Client: My target is an ASCH domain-containing protein from the Terrabacteria group, or possibly one domain of it: MGEIENYWYEYAKSNNLDLSTPPSWMFGDGSKSLGNKLAKLVLSGKKTGTCAAKESYVVEKEDIPKIGQHAIVLDGYGIPVAIIKYTKIEEIPMNQVKEEFAISEGEGDLTYEYWYNEHEKFFINEFSNYGLTYTPEIILICQNFEVVFPKIIK

The starting binder is a nanobody: QVQLQESGGGLVQPGGSLTLSCAASGYANKNYAMGWFRQAPGKENEGVAAIYMNDGSTTYADSVKGRFTISRDNAKDTVYLRMNSLKPEDTAIYYCASLPIRHLGGASRVYWGQGTQVTVSS

This is the structural model for those sequences.
Amino acid sequence: MGEIENYWYEYAKSNNLDLSTPPSWMFGDGSKSLGNKLAKLVLSGKKTGTCAAKESYVVEKEDIPKIGQHAIVLDGYGIPVAIIKYTKIEEIPMNQVKEEFAISEGEGDLTYEYWYNEHEKFFINEFSNYGLTYTPEIILICQNFEVVFPKIIK
Amino acid sequence: QVQLQESGGGLVQPGGSLTLSCAASGYANKNYAMGWFRQAPGKENEGVAAIYMNDGSTTYADSVKGRFTISRDNAKDTVYLRMNSLKPEDTAIYYCASLPIRHLGGASRVYWGQGTQVTVSS
């Protein structure tokens, strides 16, 4: 999409990066309200993590992000609002995720218990949709990132 | 990899009708949403309509309610946007978009179509 490509080109040109537009991402469930809320948390530095099941990358034939790669964050209206860069990528069993990472996702009341319960519900359903069985030992790809443009919002 | 193939744009007179279509491939299940965004010259991207592929629930922008209808054909992973009572203000490039439904803090990769021009002019 032209607006997203232009957003990247301005940043990439100024920083002598590859002009190919990186993937764009929306946080949340596809709703405007949650997407906007989570994008604001990214811009403020309160959301610095996200995760997905390793199996979802396999089933969907998607590449797992690598440290140093960029992505474009969209708000709930689909407007690009930030460029992030991945700083840490780890494979961690669901039942071994640490509280620090769980809080970094910026979800709900920012408690580990909330994070675990919501993710367990989601992954049970996701694995069922793949014809697979969830266990607490499924591998998550835990991703941390930093906002590299703009850097002025706290 | 998810790919979107869209079609159906064109030139139409005010009051006329068009139907856009968008076919998705590459999703492993129906837990994703599809929809349409539009961008007129000099304007920001605007969400037009969306449908959840697993249950068929829909949302619409206020500017198109009552005139546009989004529908799905799950056997073909295809959505349709039926646009009636078209106005000059509906002139834009229309982009099909799709994203998987994720947990609250999860990230959904947004896939975009190439865009199709809709022009409403007398």

How does it sit on the target?

Consultant: The structures and binding outcomes here are all computational estimates, with no measurement behind them. Numbering is sequential along each chain, with no antibody scheme.

The binder's CDR3 loop runs along a target strand, pairing the backbones of G106, S108 and V110 with target G28, M26 and S24. Earlier in that loop, R102 forms a salt bridge with target E126, and H103 rests against target H119, F122 and F123. CDR1 meets target E60, N129 and Y130, while framework residues, including W112, cover the target's N-terminus. This is our first reference, meaning the best design so far, on which each new edit is made.

Client: What does A28Y do in CDR1?

Consultant: Binder A28 touches target Y130, and its backbone hydrogen-bonds to target E60. The edit is predicted to impair binding. Tyrosine trades those partners for target V59 and K61, and binder H103 loses its hydrogen bonds, suggesting that the larger ring shifts the fit well beyond CDR1.

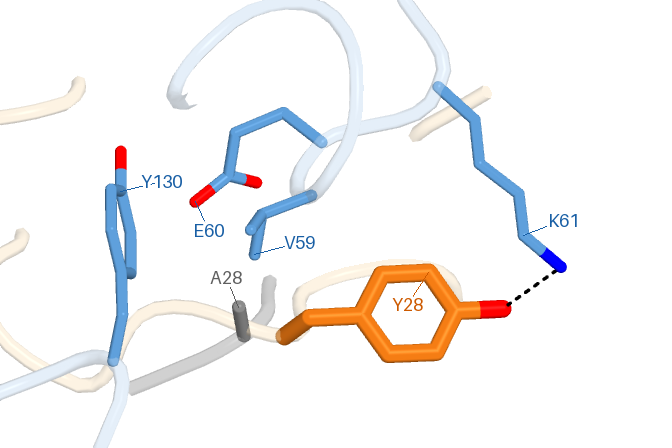
A28Y is shown with target V59, E60, K61 and Y130, with the old side chain gray, the new one orange and target residues blue. The close-ups each come from a single predicted structure, whose polar contacts are dashed; a bond that most other predictions lack is treated as absent in the text.

Client: And P100L in CDR3?

Consultant: The proline has no consistent target contact. Leucine gives a predicted gain, and this design becomes the reference. L100 lies against target E60, and binder N29 adds hydrogen bonds to target E60 and N129, although binder Y111 loses its bond to target E62. Leucine's shape probably suits a surface that proline cannot reach.

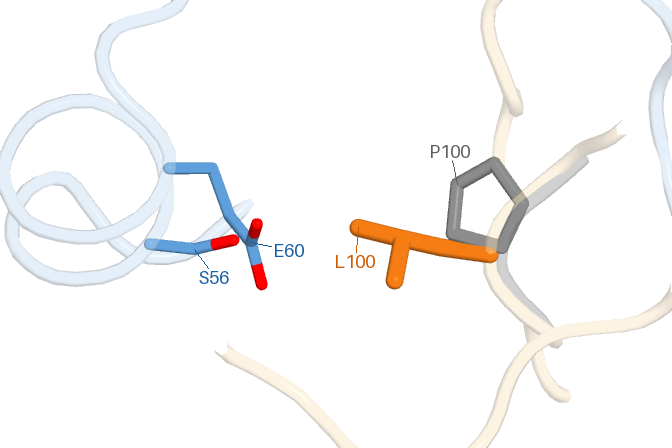
P100L is shown beside target S56 and E60.

Client: How about L104D?

Consultant: Binder L104 contacts target L34, E107 and Y114. Aspartate is favored by the calculation and is carried forward. It still touches target L34 and adds a backbone hydrogen bond with target G28, while binder H103 gains a bond to target E105. The loop may settle better, but the contacts explain this only partly, since the new charge lies near the target's acidic D29 and E118.

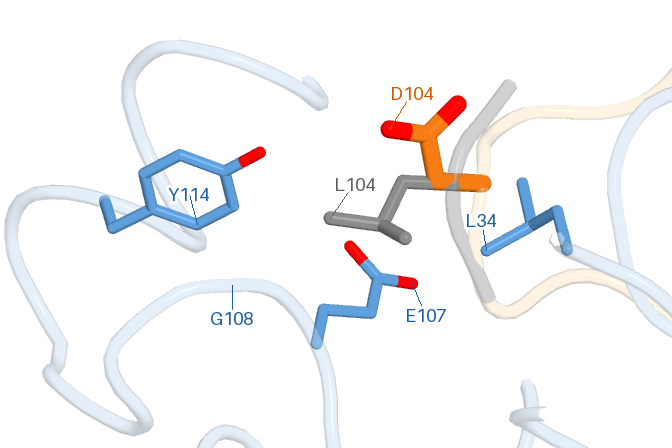
L104D appears among target L34, E107, G108 and Y114.

Client: What happens with R109G?

Consultant: Binder R109 lies against target P23 and W25. The predicted loss is large, and no reliable bound arrangement emerges. Glycine removes a long side chain that can cover the tryptophan ring, and it probably also loosens the stretch that pairs with the target strand.

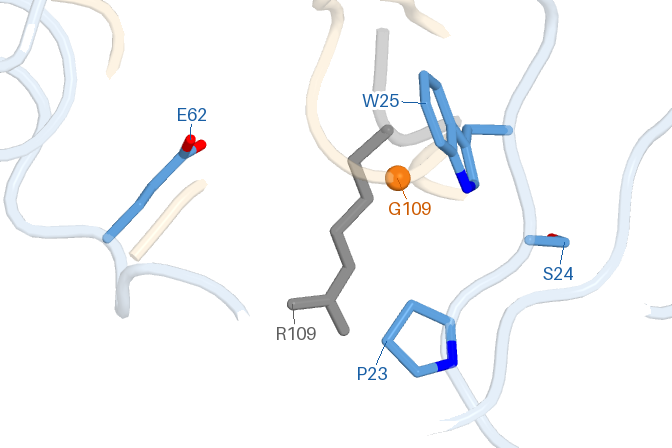
R109G is shown with target P23, S24, W25 and E62.

Client: How does H103N+S108V fare?

Consultant: In the reference, binder H103 touches target C51, H119 and F122 and hydrogen-bonds to target E105, E107 and H119. Binder S108 pairs its backbone with target M26. This design is strongly disfavored by the calculation and cannot be placed with confidence. Losing the histidine ring or crowding the strand with a branched valine could be responsible, but the effects cannot be separated.

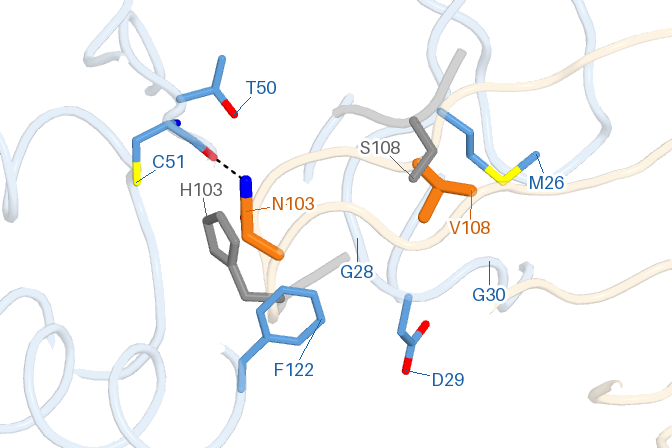
H103N+S108V is shown with target residues including M26, T50, C51 and F122.

Client: What about L99F+D104L?

Consultant: Binder L99 touches target G30, while D104 touches target L34 and bonds to the backbone of target G28. The pair is predicted to impair binding. F99 and L104 keep the packing, but that backbone bond goes, as does a salt bridge from binder R102 to target E62. This agrees with the earlier preference for aspartate at 104, though phenylalanine's share is unknown.

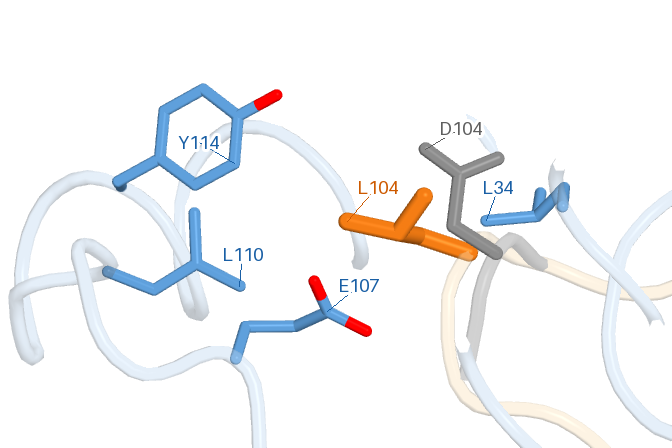
D104L is shown among target L34, E107, L110 and Y114.

Client: Back in CDR1, what does Y27V do?

Consultant: Binder Y27 only grazes target E60. Valine brings a large predicted loss. It makes no lasting target contact, binder A28 lets go of target E60 and Y130, and binder N29 stops packing against target N129. I infer that the tyrosine supports the loop shape that presents its neighbors.

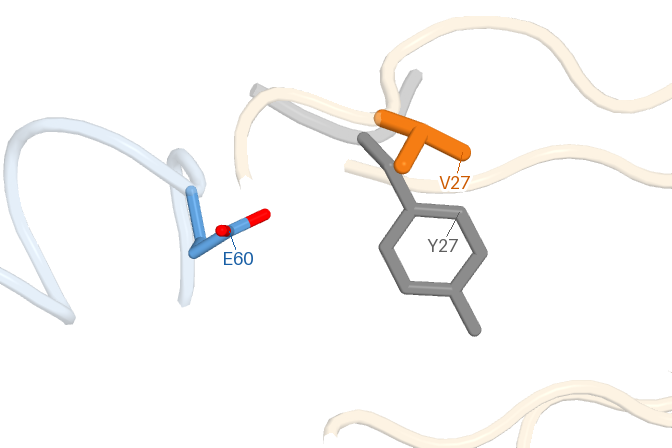
Y27V is shown near target E60.

Client: And G106A+A107T?

Consultant: Binder G106 pairs with the backbone of target G28. Its neighbor A107 sits against target W25 and F27, with a backbone hydrogen bond to target T50. The calculation disfavors this design. The pairing and aromatic contacts survive, but the bond to target T50 is lost, along with binder R102's salt bridge to target E126. Despite some new contacts elsewhere, extra bulk at either position may displace this closely fitted turn.

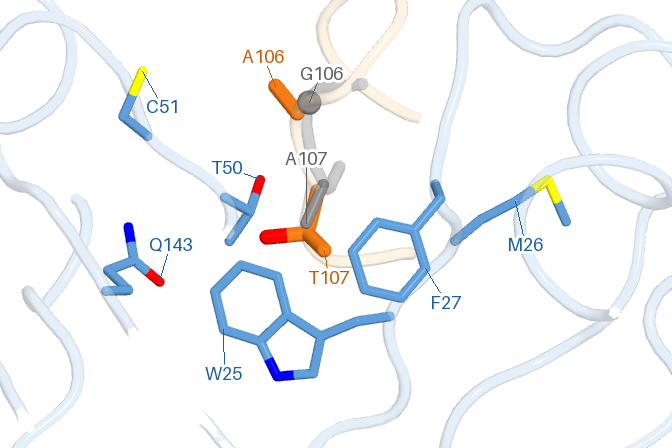
G106A+A107T is shown with target residues including W25, M26, F27 and T50.

Client: What is the prediction for Y27G?

Consultant: This removes the binder tyrosine that brushes target E60. It is predicted to impair binding severely, leaving no dependable model of the complex. So faint a contact hardly explains that, but a CDR1 deprived of structural support could.

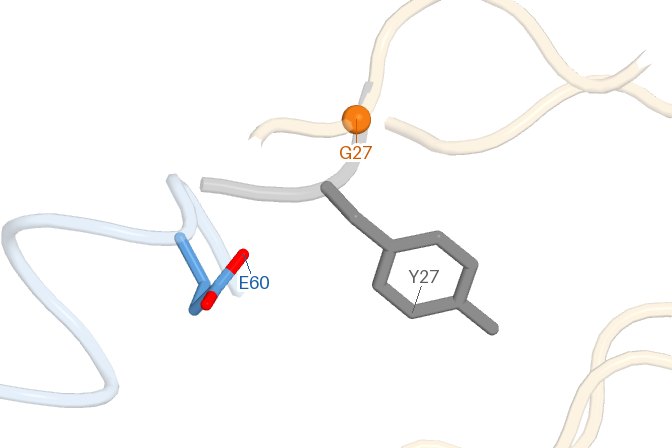
Y27G is overlaid on the reference pose near target E60.

Client: How does N29T+N31Q compare?

Consultant: Binder N29 hydrogen-bonds to target E60 and N129 and packs against target N129 and Y130, while N31 only skims target N125 and N129. The pair is predicted to improve binding, so both edits enter the reference. T29 rests on target Y130 and Q31 on target N129. Binder I101 picks up target D29, and H103 swaps its bond to target E105 for one to the backbone of target C51.

The longer glutamine may reach the helix more easily, though neither edit can be credited alone. Binder D104 also loses its backbone bond to target G28, so that bond appears dispensable.

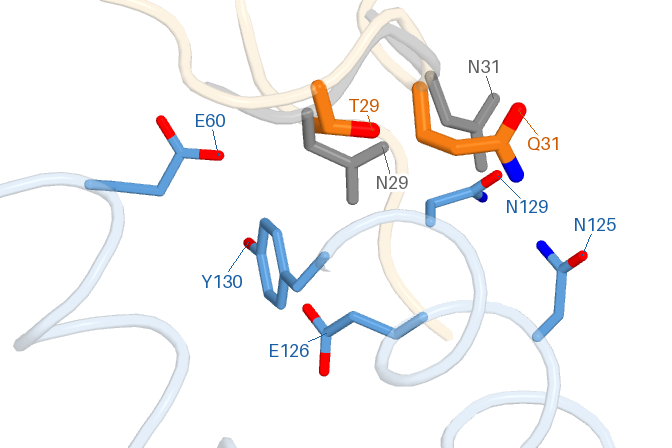
N29T+N31Q is shown with target E60, N125, E126, N129 and Y130.

Client: What comes of L100R+A107W?

Consultant: Binder L100 contacts target E60, and A107 lies on target W25 and F27 while bonding to target T50. The result is a large predicted loss. R100 adds a salt bridge with target E62, and W107 extends its packing to target T50 and I84. However, the backbone bonds from binder 107 to target T50 and from binder G105 to target K47 disappear. Tryptophan may wedge the turn out of place, although arginine could contribute too. Added contacts need not mean a better fit.

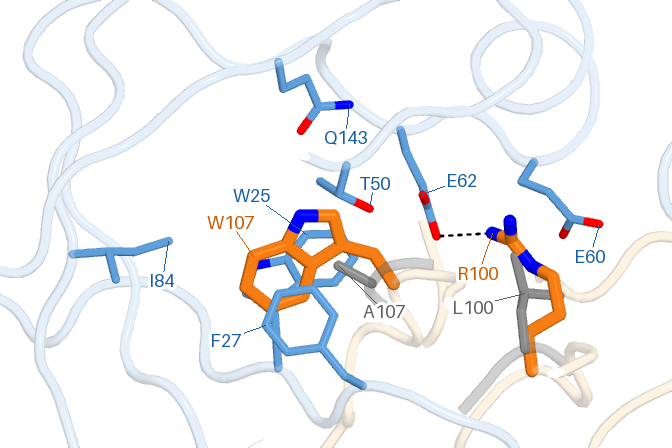
L100R+A107W is shown with target residues including W25, F27, T50, E60, E62 and I84.

Client: What about R102G?

Consultant: Binder R102 hydrogen-bonds to target S56 and forms a salt bridge with target E126. Glycine is heavily disfavored by the calculation. It makes only glancing contact with target G28, D29 and F122, and binder I101 comes away from target D29. Losing a long, positive side chain beside an acidic helix residue is the likely cost.

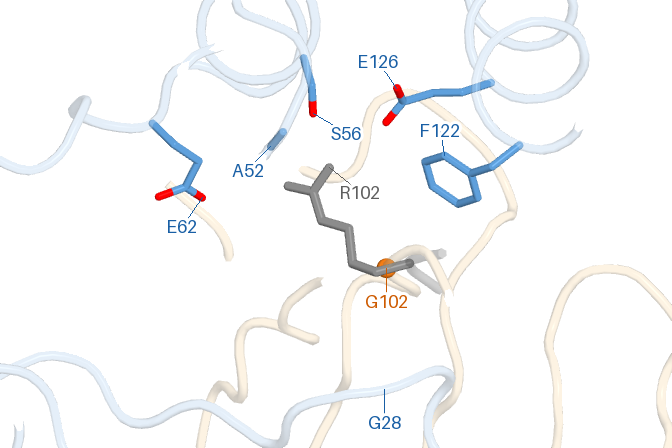
R102G is shown with target residues including G28, S56, F122 and E126.

Client: And Y27N?

Consultant: The reference still has binder Y27 just within reach of target E60. Asparagine gives a steep predicted loss, with no trustworthy placement on the target. A small polar residue thus joins valine and glycine as a poor substitute, which suggests that the nanobody needs the large ring for its own structure.

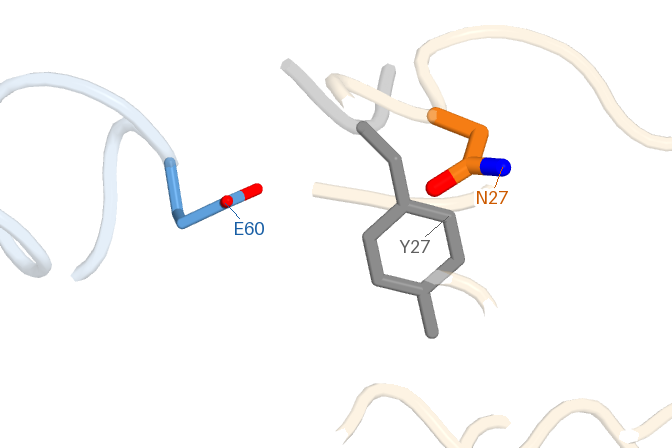
Y27N appears beside target E60.

Client: What does S108D do?

Consultant: Binder S108 pairs backbone to backbone with target M26. The edit is predicted to impair binding greatly, and the bound arrangement becomes uncertain. Aspartate could in principle make the same backbone bond, so the side chain is the likely problem. It may be too large here, or be repelled by target E60 and E62.

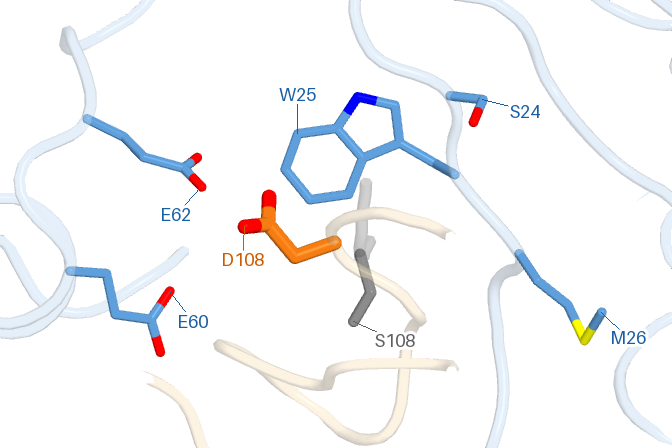
S108D is shown with target S24, W25, M26, E60 and E62.

Client: How does L100I fare?

Consultant: Binder L100 leans on target E60. Isoleucine is disfavored by the calculation. It keeps that contact, and binder Y111 regains its bond to target E62, but I101 loses touch with target D29. Branching nearer the backbone may alter the loop, so shape seems to matter as well as hydrophobicity.

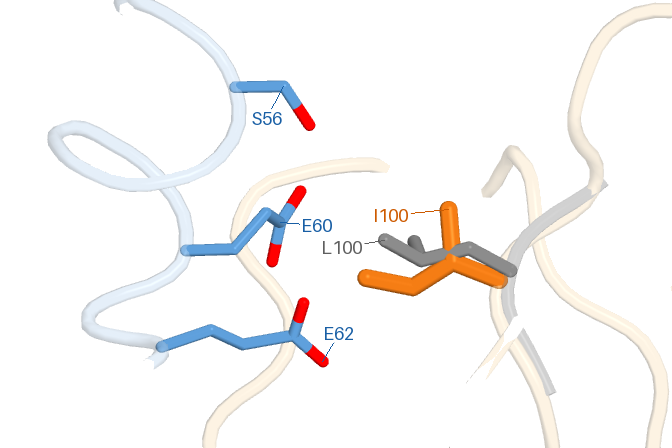
L100I is shown near target S56, E60 and E62.

Client: What happens with G26L+R109S?

Consultant: Binder G26 has marginal contact with target E60, and R109 covers target P23 and W25. The predicted loss is large, and no convincing complex forms in the model. Together with R109G, this fits a need for a long side chain at 109, but leucine at 26 might also distort CDR1.

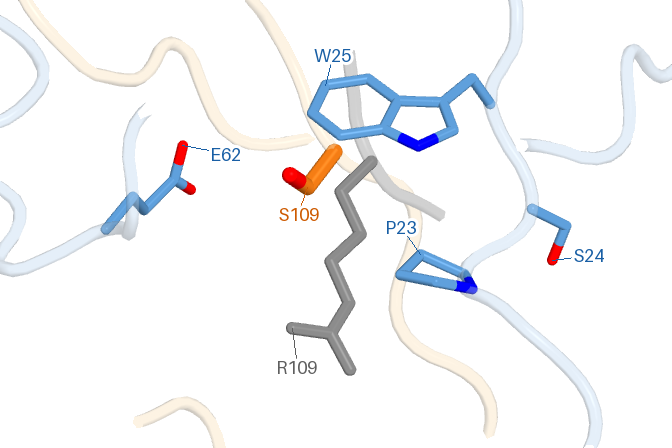
R109S is overlaid on the reference pose with target P23, S24, W25 and E62.

Client: And R102E?

Consultant: The binder's arginine engages target S56 and E126. Glutamate is predicted to impair binding sharply. It loses both interactions and puts a negative charge beside target E126, which a regained bond from binder Y111 to target E62 does not offset. Since removing and reversing the charge are both costly, the salt bridge probably matters.

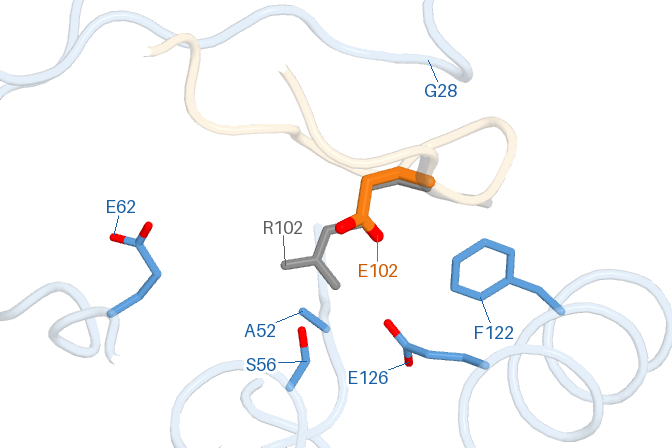
R102E is shown with target residues including S56, E62, F122 and E126.

Client: Which design is best overall?

Consultant: The one carrying N29T+N31Q+P100L+L104D. It is predicted to bind far better than the start, and its interface is modelled with confidence: QVQLQESGGGLVQPGGSLTLSCAASGYATKQYAMGWFRQAPGKENEGVAAIYMNDGSTTYADSVKGRFTISRDNAKDTVYLRMNSLKPEDTAIYYCASLLIRHDGGASRVYWGQGTQVTVSS

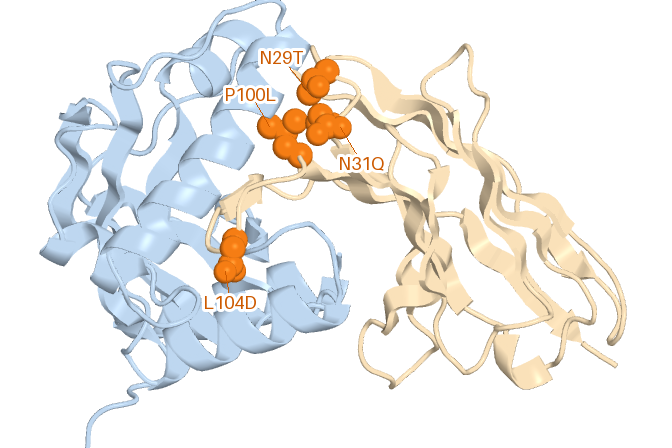
The whole final complex is shown with the target pale blue, the binder pale orange and the side chains that differ from the start as orange spheres.

Client: So what does this target want from a binder?

Consultant: The predictions favor a CDR3 whose backbone fits closely against target S24, M26, G28, K47 and T50. That suggests keeping binder G105, G106, A107 and S108 small, with R109 lying across target P23 and W25. They also favor arginine at binder 102 facing target E126, leucine at 100 against target E60 and, for less clear reasons, aspartate over leucine at 104. Binder H103 stays against target H119 and F122 in every favored design, though its role is not isolated.

In CDR1, they favor tyrosine at 27, alanine over tyrosine at 28, and T29 with Q31 against target Y130 and N129. They argue against adding bulk at binder 106 to 108, placing acids at 102 or 108, and shortening the side chains at 27, 102 or 109.